User: What chemical problem does this site on the radical SAM core domain of Bacillus subtilis biotin synthase pose?

The target: FYGKKVKLNMIMNAKSGLCPENCGYCSQSAISKAPIESYRMVNKETLLEGAKRAHDLNIGTYCIVASGRGPSNREVDQVVDAVQEIKETYGLKICACLGLLKPEQAKRLKDAGVDRYNHNLNTSQRNHSNITTSHTYDDRVNTVEIAKESGLSPCSGAIIGMKETKQDVIDIAKSLKALDADSIPVNFLHAIDGTPLEGVNELNPLYCLKVLALFRFINPSKEIRISGGR

The starting minibinder: EEEFTDEEYREAWEILDQVDPDQVPPPGRRGVRRFRSDSGDFTIEITITTSSDDDDDHRIILRVRIVRGGRSVEFVFSARR

The two are predicted to dock like this:
């Protein structure tokens, strides 16, 4: 019966709005014209305040998320220092999502007590070049493998609603199976008024269910989570 | 568990795609359809139920049962209509 209550997650946005990946077709950064607050990595006290809130609310996993291509070693230092104290004080499960990792960074996160690392593939290998030119699909795969090899529980997933074909949906799910991710978050995009994607069909509930069913068919024993609220 | 080919995954998608919004049953009703893969190696049974909860808060429940080699697995999904 373990796991019924621990699927609740709390997200701490530890760094926001400073993504250097401004490719002409990068869906989330290029589409979001709404002002977002930009700030550098929050300090240890802020991370601990979030951990206390997660603890007080009986949250199972505290997720530390930072925008950007990947963490600097200084940013890893800050996360490691905070995680060590969080683990000593509260014993929360910790998930990190900091972007592309190097092997030494992954080991440091694991040694500090990070339990899970989230790094999504987002789309198929075929469709990846439509998202960004500053890193490759293989870079993202390599980060998931680095996390896994360091003993972190790999969490990798997809975004649906970015003009992928039916074959792309299959290819995404198969890639996640090949990575042996422990958890697969699936994000379903909402249509956005006045954006470059204005011609994209809105996702309806039945289509979303079909995608989830296919993901489950391909990954029968993995945790599949819905991100983005449907 | 068992490995499927790309063609088998495409068959599964095409089977799921046969579930049409017009085939969603009215609230309190259900529809059941069974499909066999072209290879005959697996069968997918799809059950769609529409919850008859509140007037304006209906849920679509998709139950997918996959049968291969005498084994079966079942998955249940739901979404607000």
């Amino acid at each position: 019966f373990y796991g019924k209550k621990v699927k609740l997650n709390m997200i701490m946005n530890a760094k926001s709005g400073l993504c250097p990946e401004n490719c002409g077709y990068c869906s989330q950064s290029a589409i979001s014209k709404a002002p977002i607050e930009s700030y550098r990595m929050v300090n240890k006290e802020t991370l601990l305040e979030g951990a206390k809130r997660a603890h007080d609310l009986n949250i199972g996993t505290y997720c530390i998320v930072a925008s950007g291509r990947g963490p600097s070693n200084r940013e890893v230092d800050q996360v490691v220092d905070a995680v060590q104290e969080i683990k000593e004080t509260y014993g929360l499960k910790i998930c990190a999502c900091l972007g592309l990792l190097k092997p030494e960074q992954a080991k440091r996160l694991k040694d500090a007590g990070v339990d899970r690392y989230n790094h999504n593939l987002n789309t198929s290998q075929r469709n990846h070049s439509n998202i960004t030119t500053s890193h490759t699909y293989d870079d993202r795969v390599n980060t998931v493998e680095i996390a896994k090899e360091s003993g972190l529980s790999p969490c990798s997933g997809a975004i649906i609603g970015m003009k992928e074909t039916k074959q792309d949906v299959i290819d995404i799910a198969k890639s996640l199976k090949a990575l042996d991710a422990d958890s697969i978050p699936v994000n379903f995009l909402h249509a956005i008024d006045g954006t470059p994607l204005e011609g994209v069909n809105e996702l309806n509930p039945l289509y979303c269910l079909k995608v989830l069913a296919l993901f489950r068919f391909i990954n029968p024993s993995k945790e599949i989570r819905i991100s983005g609220g449907r | 568990e068992e490995e499927f080919t790309d063609e088998e995954y495409r068959e599964a998608w095409e089977i799921l795609d046969q579930v049409d919004p017009d085939q969603v049953p009215p609230p309190g009703r259900r529809g059941v359809r069974r499909f066999r893969s072209d290879s005959g190696d697996f069968t997918i049974e799809i059950t769609i139920t529409t919850s008859s909860d509140d007037d304006d808060d209906h849920r679509i429940i998709l139950r997918v049962r996959i049968v291969r080699g005498g084994r079966s697995v079942e998955f249940v999904f739901s979404a607000r209509r």

Expert: The site is mostly helical and mixes greasy side chains with lysines and arginines, so a binder must cover a hydrophobic surface while accommodating positive charges. All structures and binding outcomes here are computed from modelled interfaces, not measured.

User: Do E1Y and F4H together compromise recognition of the target?

Expert: No, predicted recognition is about the same, and the starting design remains the parent. Its Glu1 grazes target Pro220, and its Phe4 rests on target Phe217. The variant has no reliable modelled pose, so the tie says little about either position.

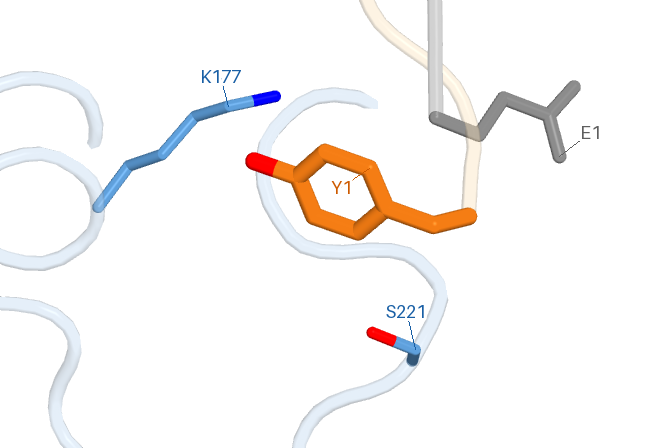
E1Y near target Lys177 and Ser221, with the old side chain gray, the new one orange and target residues blue. In every panel, a dashed line is a polar contact in that particular model; some don't hold up in repeat predictions, and the text doesn't count them.

User: Is L16E expected to keep, gain or lose binding?

Expert: It is likely to lose binding. Leu16, in the binder's first helix, lies against target Ala213 and Leu214. The variant's pose is uncertain, but burying a carboxylate there would plausibly be costly.

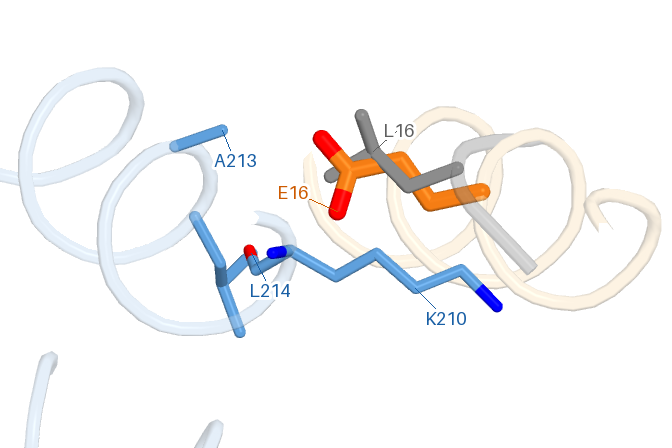
L16E with target Lys210, Ala213 and Leu214.

User: Verdict on D6V with I66A?

Expert: Detrimental, by prediction. The binder's helical Asp6 forms a salt bridge with target Lys174, and Ile66, in its third strand, touches target Phe217. Losing either charge or bulk could matter, but this paired variant yields no trustworthy pose.

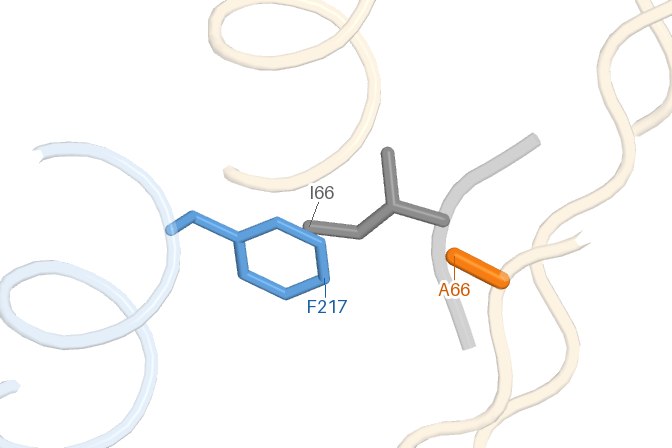
I66A with target Phe217.

User: Is D6N with R80S an upgrade over the parent?

Expert: No, it's a predicted downgrade, again without a dependable pose. Binder Arg80 only brushes target Pro205, while neutral Asn6 cannot form a salt bridge with target Lys174. Both variants lacking Asp6 fare worse, suggesting its charge matters, though neither isolates it.

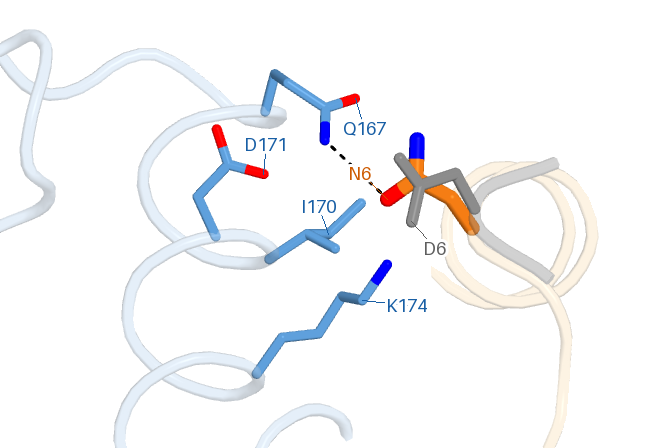
D6N with target Gln167, Ile170, Asp171 and Lys174.

User: Do D20K and P21D compromise recognition?

Expert: No, predicted recognition improves, and this becomes the parent. In this binder loop, position 20 skims target Leu206 before and after, while position 21 trades contact with Leu206 for a hydrogen bond to target Asn204. Elsewhere, binder Trp13 gains contact with target Ile170 and a hydrogen bond to the backbone of target Lys166, which also forms a salt bridge with binder Glu14. Neither mutation can be credited alone.

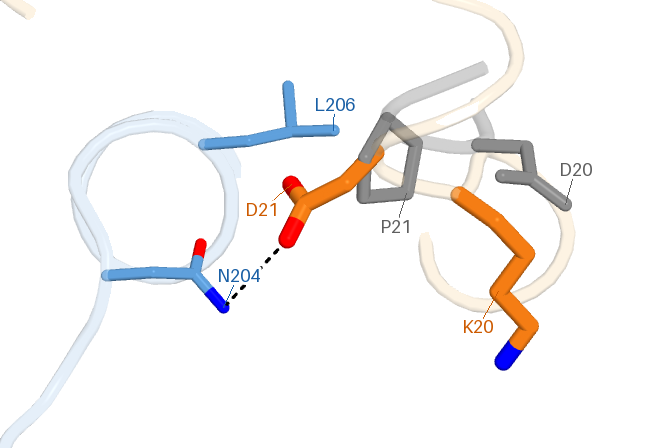
P21D and D20K with target Asn204 and Leu206.

User: Should F4M keep, gain or lose binding?

Expert: It is likely to lose binding. Methionine in this binder loop hardly reaches target Phe217, where phenylalanine sat snugly. Binder Val64 picks up Phe217, but binder Tyr9 loses target Lys174, and binder Trp13 loses its hydrogen bond and its contact with target Val169. A flat ring may suit this spot better than a flexible chain.

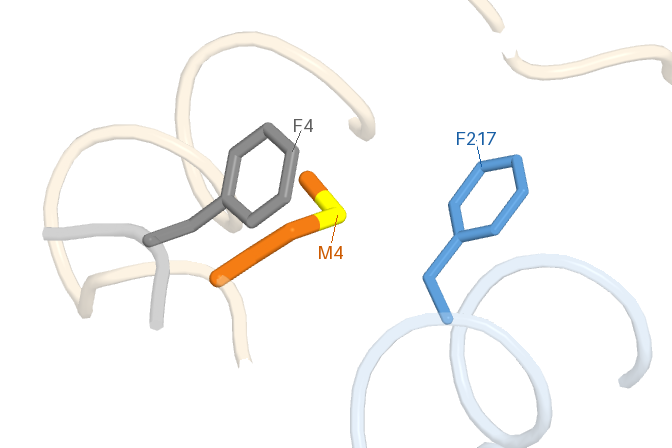
F4M with target Phe217.

User: Verdict on V19W?

Expert: Predicted to be detrimental. Either residue in this binder loop hydrogen-bonds through its backbone to target Lys210. However, binder Trp13 loses the same two interactions, so the bulky newcomer may nudge the helix out of place.

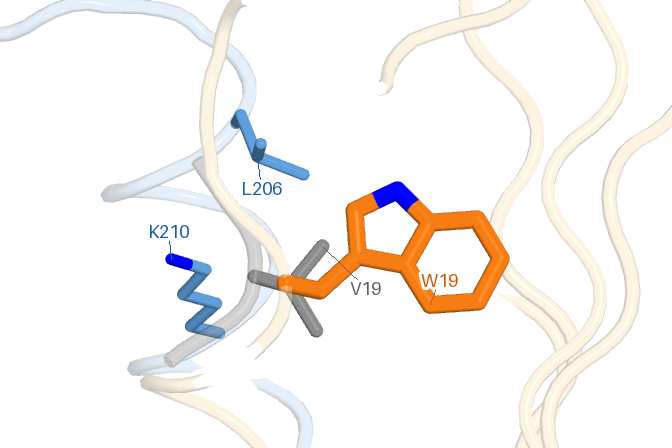
V19W with target Leu206 and Lys210.

User: Is F4M with A12S an upgrade?

Expert: No, it's a predicted downgrade. Binder Phe4 and the helical Ala12 both meet target Phe217 in the parent, and the variant's placement is unresolved. A hydroxyl may suit that ring poorly, but F4M already fares worse alone, so serine's share is unknown.

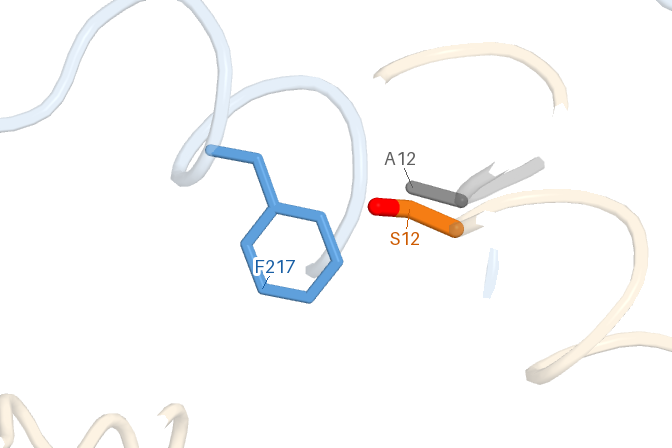
A12S with target Phe217.

User: Does F77P compromise recognition?

Expert: No, predicted recognition improves, making this the parent. Phe77, in the binder's fourth strand, touches target Leu212, Ala213 and Arg216, whereas proline touches target Leu209 and Leu212. Binder Tyr9 loses a hydrogen bond to target Lys177, and binder Leu16 loses target Leu214. These contacts don't explain the gain, though the ring may have been crowding the site.

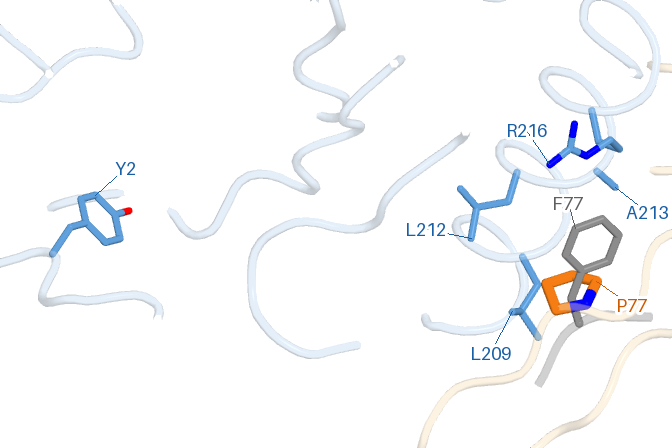
F77P with target Tyr2, Leu209, Leu212, Ala213 and Arg216.

User: Is A79V expected to keep, gain or lose binding?

Expert: It is likely to keep it, so the parent stays. Further along that strand, valine adds target Pro205 to alanine's contact with target Leu209. Binder Leu16 regains target Leu214, binder Val19 meets target Leu206, and binder Asp17 pairs with target Lys210, all without a clear benefit.

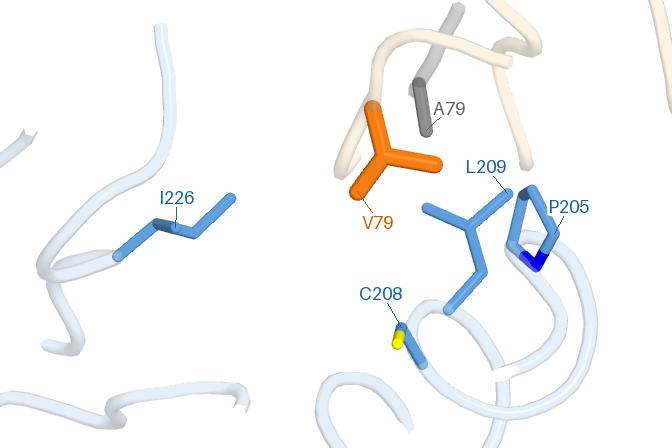
A79V with target Pro205, Cys208, Leu209 and Ile226.

User: Verdict on D21S?

Expert: Neutral in the predictions, and not carried forward. In this parent, binder Asp21 only skirts target Asn204 and Leu206. Serine stays just within reach of Leu206, which binder Val19 now contacts. The negative charge seems dispensable here.

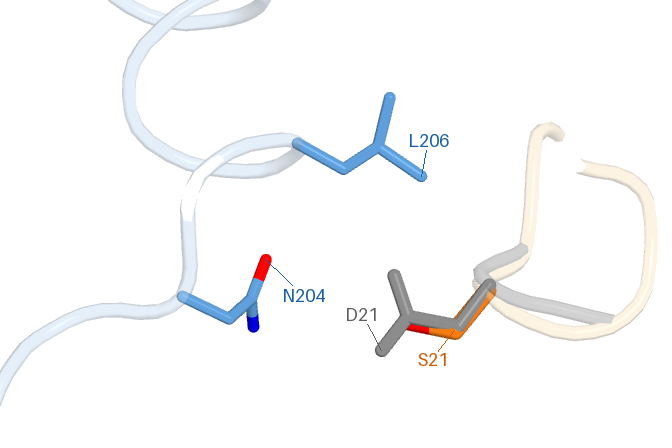
D21S with target Asn204 and Leu206.

User: Is F4Y with A79I an upgrade?

Expert: Yes, it's a predicted upgrade and the new parent. Binder Phe4 has no stable contact in the preceding parent, but tyrosine settles against target Phe217. Binder Ile79 extends beyond target Leu209 to Pro205, Cys208 and Arg230. Binder Tyr9, Leu16 and Val19 regain target Lys177, Leu214 and Leu206, respectively, while binder Asp17 loses a contact with target Lys166. Better hydrophobic coverage at either mutated position could explain the gain.

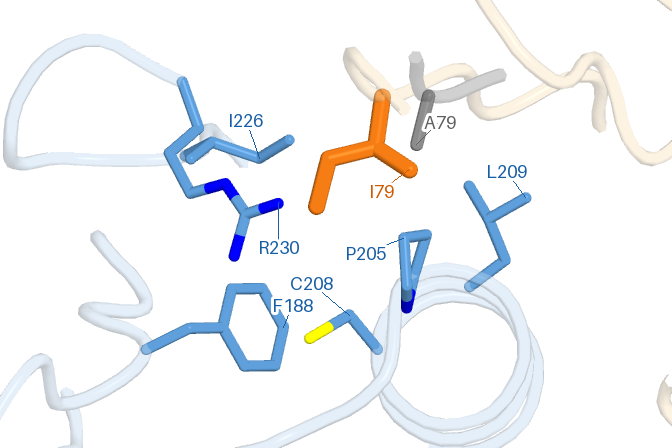
A79I with target Phe188, Pro205, Cys208, Leu209, Ile226 and Arg230.

User: Does P77A compromise recognition?

Expert: No, predicted recognition improves, and this becomes the parent. Binder Pro77 leans on target Leu209 and Leu212, while alanine scarcely meets Leu209. Binder Val19 loses target Leu206, but binder Leu62, Val64 and Val73 gain target Lys210, Ala213 and Pro220, respectively. Shrinking position 77 has helped twice, perhaps by letting the sheet sit closer, and alanine also restores a backbone NH.

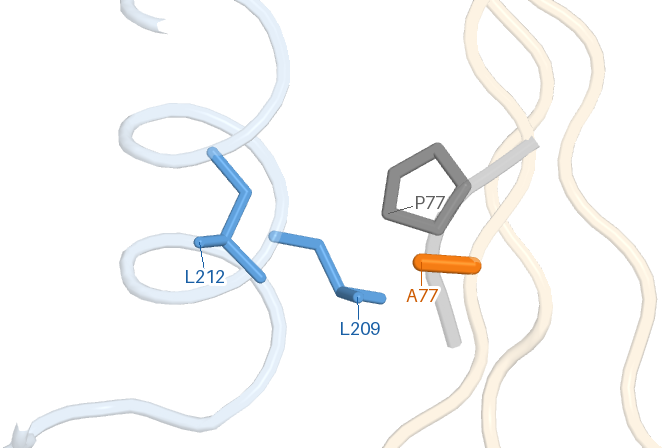
P77A with target Leu209 and Leu212.

User: Should V64I keep, gain or lose binding?

Expert: It is likely to lose binding. Val64, in the binder's third strand, fits against target Ala213, yet the larger isoleucine makes only glancing contact. The new contacts of binder Leu62 and Val73 also vanish, suggesting the extra carbon props the sheet away.

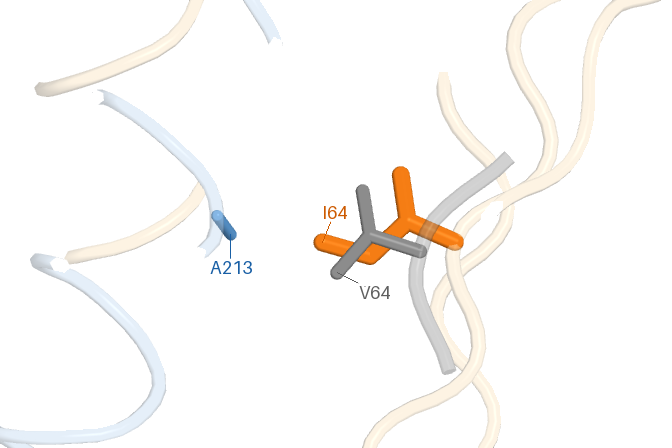
V64I with target Ala213.

User: Verdict on V24I?

Expert: Predicted to be neutral, so the parent stays. Isoleucine firms up this binder loop's marginal contact with target Leu206, apparently too little to matter.

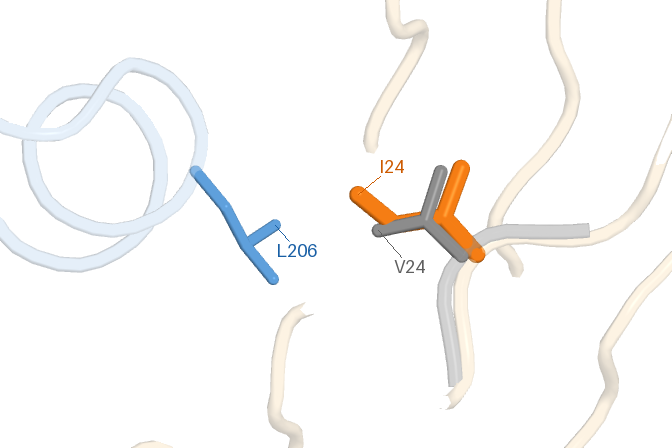
V24I with target Leu206.

User: Which design is best overall?

Expert: The one carrying F4Y, D20K, P21D, F77A and A79I is predicted to bind far better than the start, with a confidently modelled interface.

Its sequence: EEEYTDEEYREAWEILDQVKDDQVPPPGRRGVRRFRSDSGDFTIEITITTSSDDDDDHRIILRVRIVRGGRSVEFVASIRR

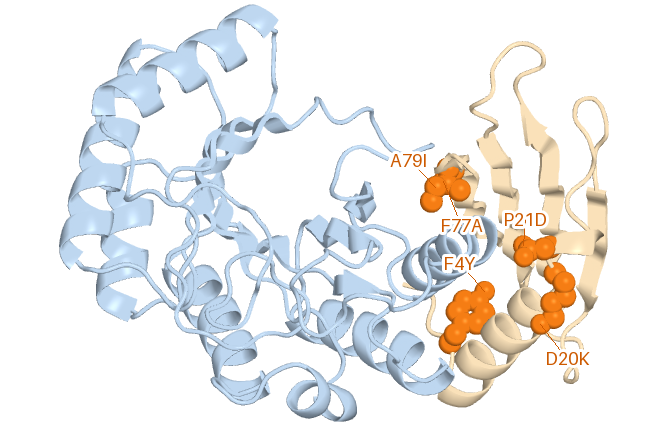
The final complex, with the target pale blue, the binder pale orange and side chains that differ from the start as orange spheres.

User: What does this target want from a binder?

Expert: The predictions favor a close hydrophobic fit edged with polar partners. Binder Tyr4, Tyr9, Ala12 and Ile66 surround target Phe217, with an aromatic ring apparently preferred at position 4. Binder Trp13 spans target Val169, Ile170, Tyr207, Val211 and Leu214, although it is never mutated, and binder Leu16 covers target Ala213. Binder acids at 6, 14 and 17 pair with target Lys174 and Lys166.

In the binder's sheet, the predictions favor alanine at 77, valine at 64 and greasy Ile60 and Leu62 over target Leu209. Ile79 fills space nearby, though its benefit is seen only alongside Tyr4. They disfavor glutamate at 16, methionine at 4, added bulk at 19, 64 or 77 and, less certainly, removing the charge at 6.